# Fitting a nanobody to the ribonuclease VapC

An aspartate sits on a helix of the bacterial ribonuclease VapC, with acidic neighbors on one side and hydrophobic side chains on another. Its carboxylate can accept hydrogen bonds or pair with a positive charge, which gives a binder several ways to engage it. Here we approach that surface with a nanobody.

The target sequence: MTVFLDTNLLVYAQSRDAKSETARQIILEGGVISVQVLNEFTSVLRRKFSMTWDELAEALDDVRTALDTIRPIDLETHSAAVELAREHGLNFYDALIVAAALEAGCDQLLTEDMQAGRRINGLAIVNPFRR

The starting nanobody: QVQLQESGGGSVQAGGSLRLSCVASGSPISQYKMDWYRQAPGKQRELVAGISLLGRTKYGDFVKGRFTISRDNAKNTVYLQMDSLKPEDTAVYYCAAILVPRTGDDGIYWGHGTQVTVSS

Structure prediction before any mutation:
Amino acid sequence: MTVFLDTNLLVYAQSRDAKSETARQIILEGGVISVQVLNEFTSVLRRKFSMTWDELAEALDDVRTALDTIRPIDLETHSAAVELAREHGLNFYDALIVAAALEAGCDQLLTEDMQAGRRINGLAIVNPFRR
Amino acid sequence: QVQLQESGGGSVQAGGSLRLSCVASGSPISQYKMDWYRQAPGKQRELVAGISLLGRTKYGDFVKGRFTISRDNAKNTVYLQMDSLKPEDTAVYYCAAILVPRTGDDGIYWGHGTQVTVSS
């Protein structure tokens, strides 16, 4: 079983939140992300946590070391995301994450933000923080 | 706030091994980067090893290959396995916990240290 991780899991891993230990455990079990997830993670750490570039570089190194698979985003992924957004009523960046997860052949997308329990083209949308 | 207590120091002959432990109380170490530092008499405190929230390790240049840092969050403990010890490794070894995310203050908590003495 291969899981794709949404940006919020990475953000929780760098937090002192009730969900933070769960997020760190999930990341340590492995998974797939895309470069777009890294871009969003970088932006959030700068804005929400006011991390210096040195602190952020360490957080990025942690993620890159813990997750063996970080996939690029190309035109095919973008085109698939546009279609998914139209077909399933997703905002574009959610659709881009779903497109990347499908392209990677993942069984599940772990996210807090999309409707848990739905399936999109065989991809199960799972909220790992239920309750 | 986290409180740290080192143990496992002592005297050993060159080429020997020691395992240092750092037990934390007051907070779970899962919230902290954990480092080992050392300080020899008349010298400044220097980084020996560090381990991140997600287990990424880093080592001082002088240590590469001989020491291994690890953490066990369930036991609230950090370890430093020291192999192939040399007389120049003689120092007081300190455990440090660095809060993540930092608040812009120091956010660094220190143990009391444990003496390591390596004789030739």

Residues are numbered sequentially along each chain, without an antibody numbering scheme. Every structure and outcome here is a computer prediction, and none has been checked by experiment.

The aspartate is VapC's Asp62. At the start, the nanobody's second binding loop, CDR2, meets it through Ser52, Leu54 and Arg56. The nanobody's Lys33 and Lys58 form salt bridges with VapC's Glu58, while CDR3 lies along the target loop carrying Ser15 and Arg16. Each mutant alters the nanobody and is compared with the working design, the best one so far.

## 1. Ser52 and Pro101

Problem: What happens with threonine in place of Ser52 in CDR2 and tyrosine in place of Pro101 in CDR3?

Solution: The mutant is expected to be a much weaker binder and is dropped. Ser52 normally hydrogen-bonds to VapC's Asp62, while Pro101 rests against the target's Ser15 and Arg16. Both replacements add bulk and may crowd these spots, but the mutant cannot be placed reliably and either could be responsible.

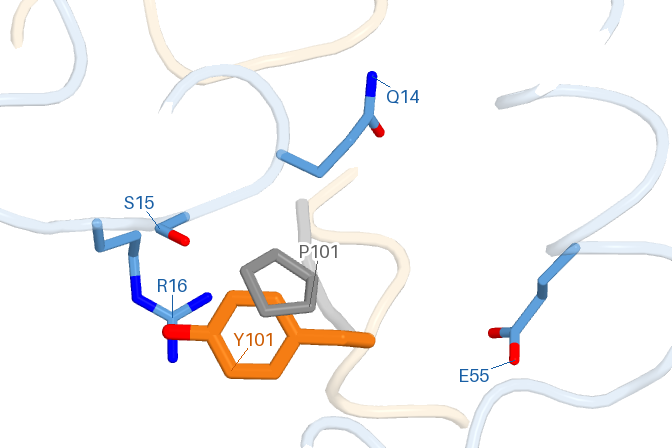
Tyrosine in place of Pro101, overlaid on the earlier pose near VapC's Ser15 and Arg16, with the old side chain gray, the new one orange and target residues blue. Each close-up shows one of several predicted models, with close polar atoms joined by dashes; the text follows the consensus of the predictions, so the two can differ.

## 2. Ser30 and Arg102

Problem: How does the design fare with histidine in place of Ser30 in CDR1 and proline in place of Arg102 in CDR3?

Solution: The pair is predicted to stabilize the complex and enters the working design. Ser30 hydrogen-bonds to VapC's Glu21; His30 instead leans against that residue and adds a hydrogen bond to the target's Arg24. Arg102 only grazes VapC's Glu55, whereas Pro102 nestles against Glu55 and Met51 and may stiffen the loop. Either mutation could supply the gain.

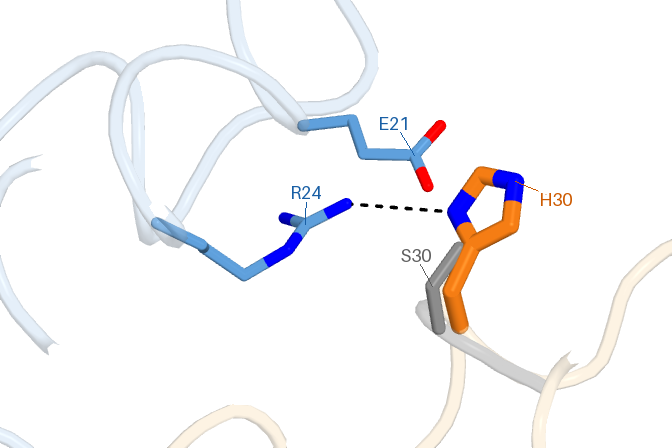
Histidine in place of Ser30, beside VapC's Glu21 and Arg24.

## 3. Lys58 and Pro101

Problem: What about tyrosine in place of Lys58 in CDR2, with aspartate in place of Pro101?

Solution: A much weaker binder is expected, so neither is kept. No dependable pose emerges. Tyrosine cannot reproduce the salt bridge from Lys58 to VapC's Glu58, and aspartate puts a charge where the proline ring meets the target's Ser15, Arg16 and Phe49. Both are plausible costs.

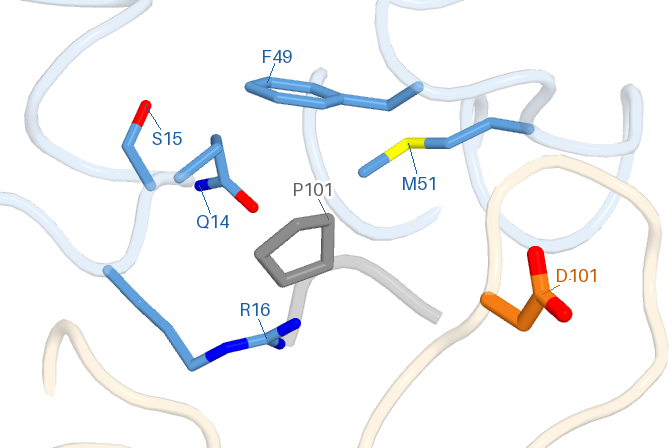
Aspartate in place of Pro101, overlaid on the earlier pose near VapC's Ser15, Arg16 and Phe49.

## 4. Leu99

Problem: What does glutamine in place of Leu99 do in CDR3?

Solution: Predicted stability is essentially unchanged, and the working design keeps leucine. Both side chains lie against VapC's Arg16, suggesting that this contact accepts a polar residue of similar size. The nanobody's Pro101 loses its backbone hydrogen bond to Arg16, with little apparent cost.

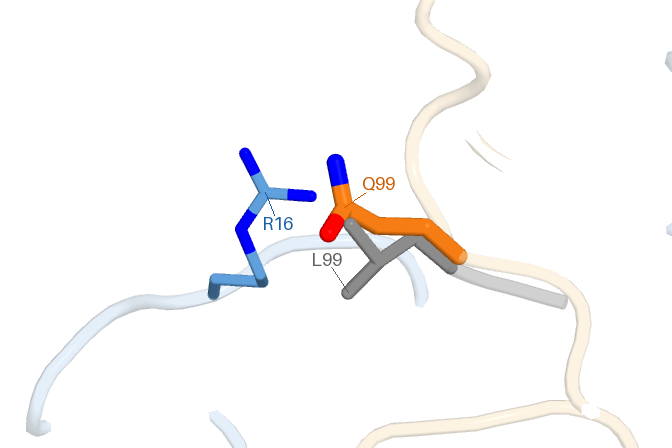
Glutamine in place of Leu99, next to VapC's Arg16.

## 5. Pro101

Problem: What follows from asparagine in place of Pro101?

Solution: This mutation is predicted to destabilize the complex severely and is discarded. The mutant has no trustworthy pose. Proline restricts the backbone and presents a nonpolar ring to VapC's Ser15, Arg16 and Phe49. Asparagine does neither, nor do the tyrosine and aspartate tried earlier, so loop shape and close fit probably matter here.

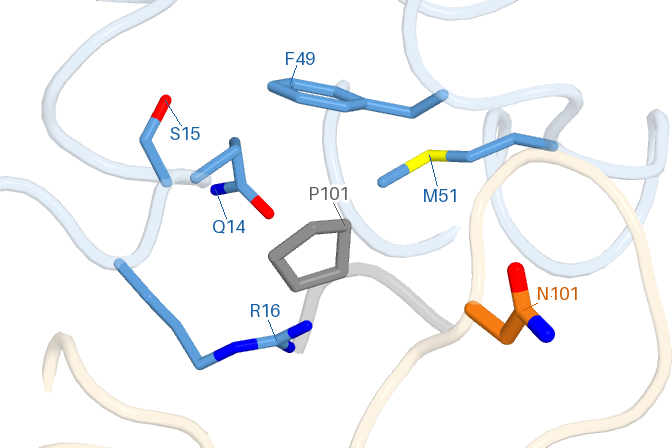
Asparagine in place of Pro101, overlaid on the earlier pose near VapC's Ser15, Arg16 and Phe49.

## 6. Leu53 and Lys58

Problem: How does CDR2 respond to methionine in place of Leu53 and asparagine in place of Lys58?

Solution: The result is expected to be a far weaker binder, and the working design stands. Leu53 normally touches VapC's Arg24, and Lys58 pairs with its Glu58. The mutant's placement is uncertain. Losing that salt bridge is a suspect shared with mutant 3, though the more flexible methionine may also contribute.

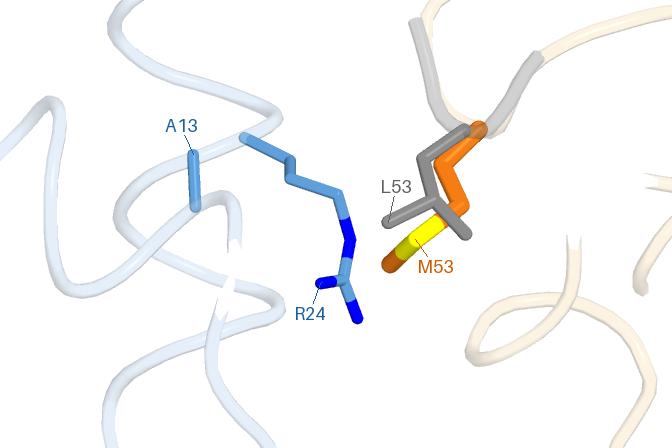
Methionine in place of Leu53, overlaid on the earlier pose near VapC's Ala13 and Arg24.

## 7. Ser52 and Thr103

Problem: What comes of alanine in place of Ser52, with isoleucine in place of Thr103 in CDR3?

Solution: This mutant is expected to be a stronger binder and becomes the working design. Ala52 gives up serine's hydrogen bond and simply sits against VapC's Asp62, while the backbones of the nanobody's Leu53 and Leu54 gain hydrogen bonds to that aspartate. Leu54 also reaches the target's Val63. Elsewhere, His30 loses its backbone bond to VapC's Arg24, and Pro102 leaves the target's Met51.

Removing the hydroxyl may let CDR2 settle around the carboxylate. Ile103, like threonine, only brushes VapC's Arg16, but its contribution cannot be separated from alanine's.

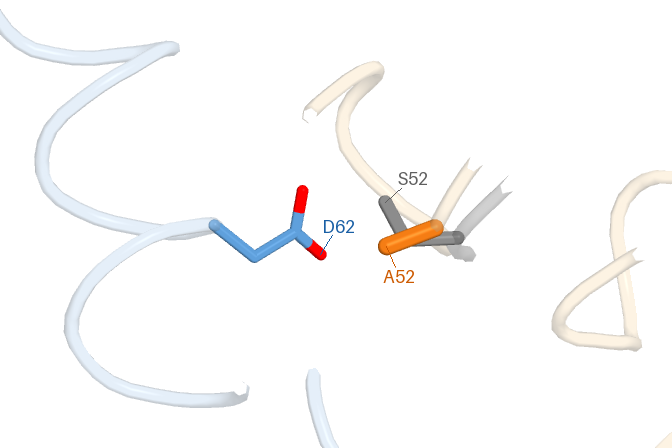
Alanine in place of Ser52, beside VapC's Asp62.

## 8. Leu53 and Ile103

Problem: What is the effect of lysine in place of Leu53 and tyrosine in place of Ile103?

Solution: Together they are predicted to destabilize the complex greatly and are set aside. Lys53 trades leucine's contact with VapC's Arg24 for hydrogen bonds to the target backbone at Ala13 and Ser15. Tyr103 finds no lasting partner, and the nanobody's Val100 loses its hold on VapC's Gln14 and Arg16. The new bonds may come at the price of unsettling CDR3.

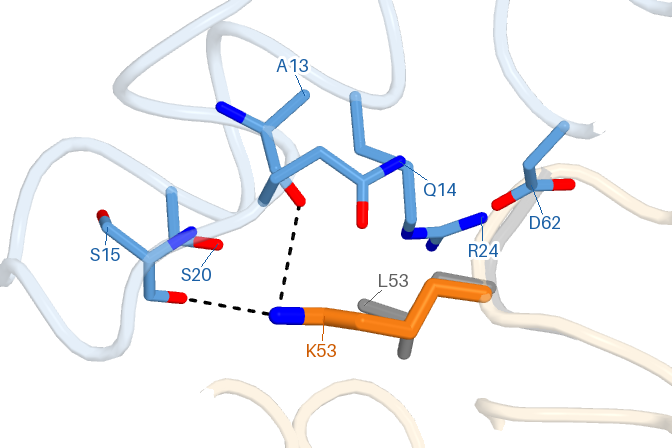
Lysine in place of Leu53, among VapC's Ala13, Ser15, Arg24 and Asp62.

## 9. His30 and Lys33

Problem: How does CDR1 take tyrosine in place of His30 and aspartate in place of Lys33?

Solution: We can expect a much weaker binder, so both are dropped. Tyr30 preserves the contact with VapC's Glu21 and bonds to its Arg24 through the backbone. Asp33, however, loses lysine's salt bridge to the target's Glu58 and may repel it, making this the likelier cause. The nanobody's Arg56 gains salt bridges to VapC's Glu58 and Asp62, but Ala52 and Leu53 lose their contacts with that aspartate.

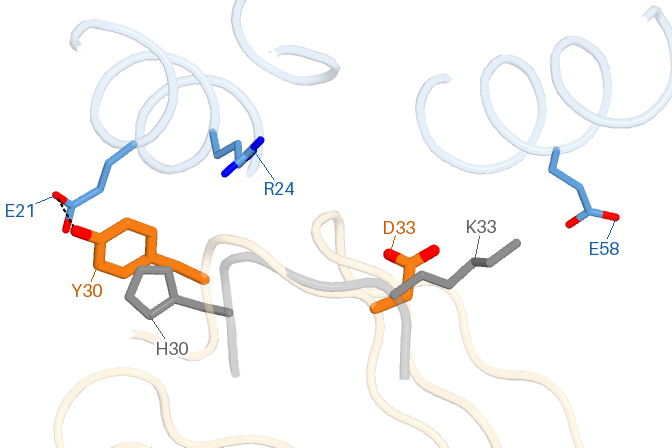
Tyrosine in place of His30 and aspartate in place of Lys33, with VapC's Glu21, Arg24 and Glu58.

## 10. Leu53

Problem: What changes with phenylalanine in place of Leu53?

Solution: The mutation is predicted to destabilize the complex, and leucine stays. Phe53 retains the contacts with VapC's Arg24 and Asp62 and also reaches its Gln14. Meanwhile, the nanobody's Val100 loses contact with the target's Gln14 and Arg16, and Pro101 with its Ser15. As with lysine, a side chain that reaches farther than leucine seems to compete with CDR3.

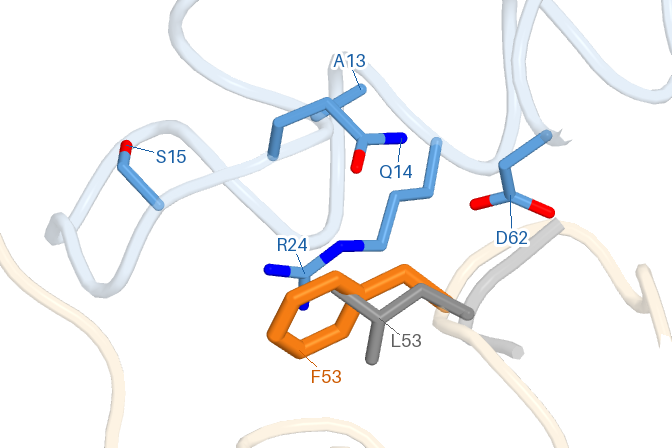
Phenylalanine in place of Leu53, near VapC's Gln14, Arg24 and Asp62.

## 11. Leu54 and Arg56

Problem: Where do lysine in place of Leu54 and histidine in place of Arg56 take the design?

Solution: The mutant is expected to be a far weaker binder and is not kept. Leu54 normally fits among VapC's Arg24, Ile27, Leu28, Asp62 and Val63, while Arg56 lies over the target's Asp61 and Asp62. A charge would suit leucine's largely hydrophobic patch poorly, but without a reliable pose or separate mutations, the cause remains open.

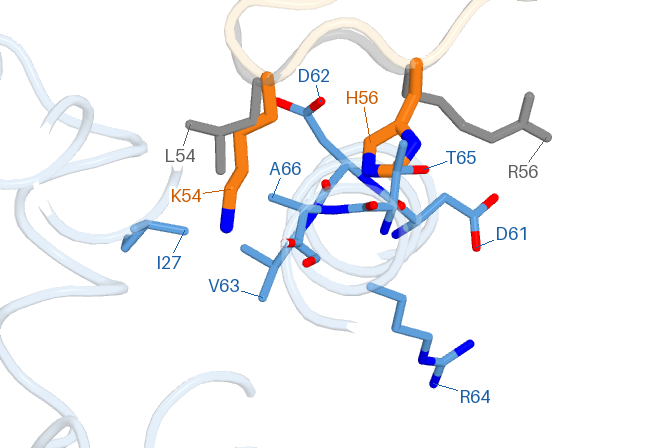
Lysine in place of Leu54 and histidine in place of Arg56, overlaid on the earlier pose near VapC's Ile27, Asp61, Asp62 and Val63.

## 12. Gln31 and Pro102

Problem: What results from tyrosine in place of Gln31 in CDR1 and glycine in place of Pro102?

Solution: A large destabilization is predicted, leaving the working design as it is. Gln31 scarcely reaches VapC's Arg24, whereas Tyr31 leans on its Arg16. Gly102 exchanges proline's contact with the target's Glu55 for a backbone hydrogen bond with its Phe49. Despite these new contacts, the nanobody's Leu54, Val100 and Pro101 lose interactions with VapC's Leu28, Arg16 and Ser15, respectively. A looser CDR3 or the bulky tyrosine could be shifting the fit.

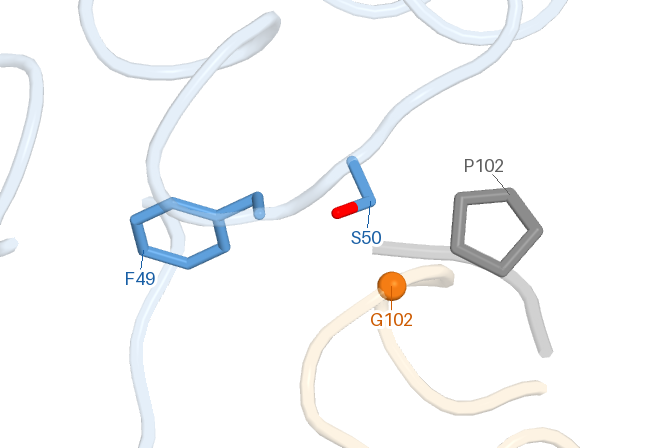
Glycine in place of Pro102 near VapC's Phe49 and Ser50, with the old binder overlaid on the new pose.

## 13. Leu54 and Leu99

Problem: What if we put lysine in place of Leu54 and arginine in place of Leu99?

Solution: The pair is predicted to destabilize the complex sharply and is discarded. The nanobody adopts a different pose. Lys54 leaves leucine's patch for VapC's Glu29, and Arg99 leaves the target's Arg16 to skim its Leu28 and Asp62. Loss of the hydrophobic anchor and repulsion between the arginines are both possible explanations.

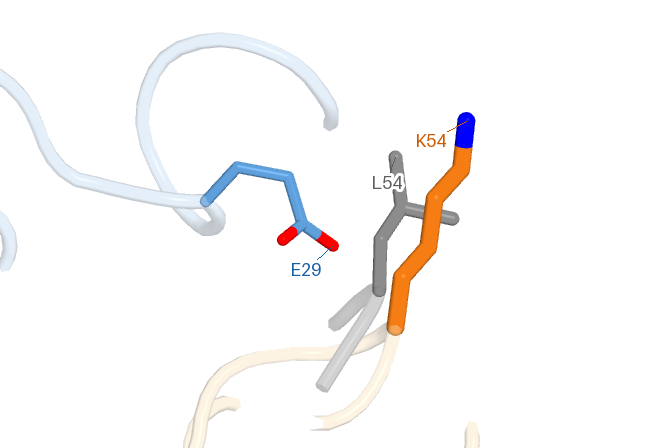
Lysine in place of Leu54 beside VapC's Glu29, with the old binder overlaid on the new pose.

## 14. Pro101 and Pro102

Problem: How does CDR3 fare with asparagine in place of Pro101 and glycine in place of Pro102?

Solution: This is expected to be a much weaker binder, so both prolines remain. Their rings normally meet VapC's Ser15, Arg16, Phe49 and Glu55, and the mutant cannot be positioned with confidence. Asn101 alone was already costly in mutant 5; glycine offers no rescue and probably loosens the loop further.

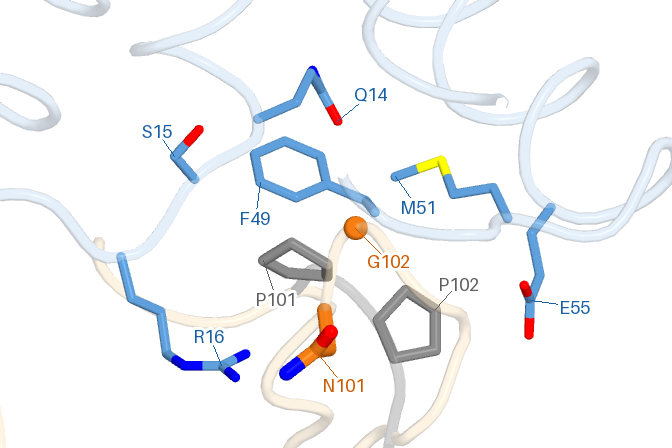
Asparagine in place of Pro101 and glycine in place of Pro102, overlaid on the earlier pose near VapC's Arg16, Phe49 and Glu55.

## 15. Arg56

Problem: What does histidine in place of Arg56 do by itself?

Solution: It is predicted to stabilize the complex and joins the working design. His56 keeps arginine's contacts with VapC's Asp61 and Asp62, including the backbone bond to Asp62, and adds a hydrogen bond to the target's Thr65. The nanobody's Lys33 also settles against VapC's Glu58. A compact polar ring appears to fit better than a long cation, which points to Lys54 as the liability in mutant 11.

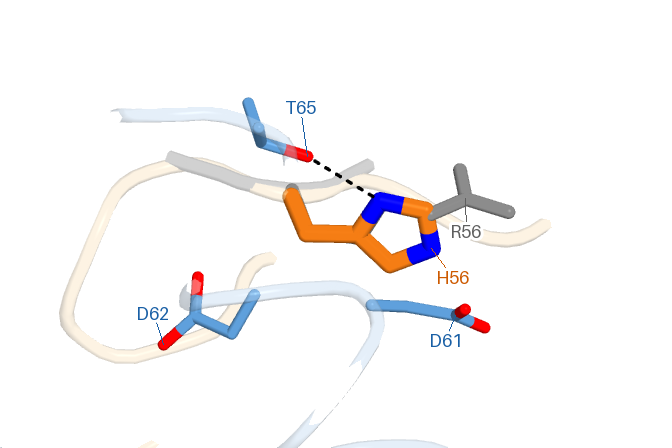
Histidine in place of Arg56, beside VapC's Asp61, Asp62 and Thr65.

## 16. Gly55 and Leu99

Problem: What happens with serine in place of Gly55 in CDR2 and phenylalanine in place of Leu99?

Solution: A far weaker binder is expected, and neither mutation is kept. The mutant has no credible pose. Gly55 normally bonds to VapC's Asp62 through its backbone, perhaps in a turn that disfavors a side chain. Phenylalanine may also be too bulky where Leu99 meets the target's Arg16.

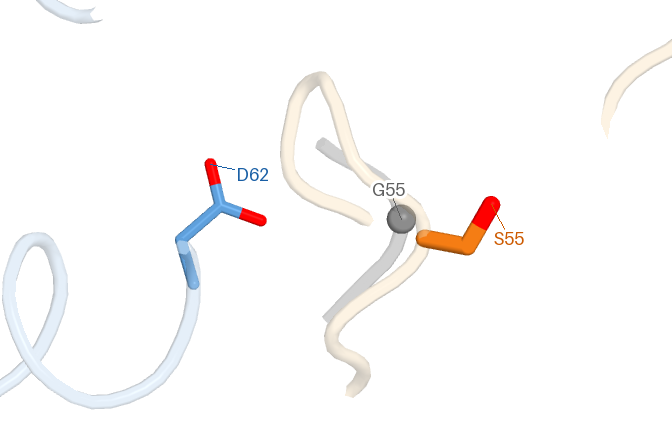
Serine in place of Gly55, overlaid on the earlier pose near VapC's Asp62.

## What VapC wants from a binder

The best design is mutant 15, carrying His30, Ala52, His56, Pro102 and Ile103. Its interface is modelled with confidence, and it is expected to be a much stronger binder than the starting nanobody.

The final sequence: QVQLQESGGGSVQAGGSLRLSCVASGSPIHQYKMDWYRQAPGKQRELVAGIALLGHTKYGDFVKGRFTISRDNAKNTVYLQMDSLKPEDTAVYYCAAILVPPIGDDGIYWGHGTQVTVSS

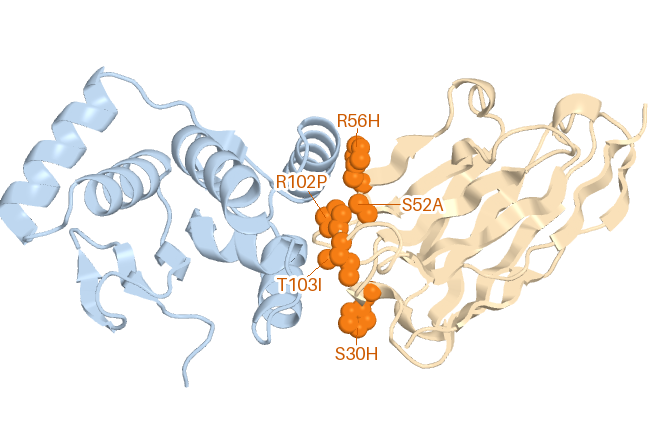
The final complex, with VapC pale blue, the nanobody pale orange and side chains that differ from the start as orange spheres.

The predictions favor a CDR2 that wraps VapC's Asp62 in backbone hydrogen bonds from nanobody positions 53 to 56. The preferred arrangement has a small alanine at 52, leucine at 53, glycine at 55 and a histidine at 56 that reaches the target's Thr65. Hydrophobic Leu54 covers VapC's Ile27, Leu28 and Val63. Lysines at nanobody positions 33 and 58 complement the target's Glu58, though neither was changed alone.

In CDR3, the predictions favor Pro101 against VapC's Ser15, Arg16 and Phe49, while position 99 accepts leucine or glutamine. His30 and Pro102, which arrived together, cover the target's Glu21 and Glu55.

They disfavor replacing Pro101, enlarging Leu53, putting a charge at 54 or removing either lysine. Across these mutants, a new contact tends to be a poor bargain when it loosens CDR2 from VapC's Asp62 or CDR3 from the target loop around Arg16.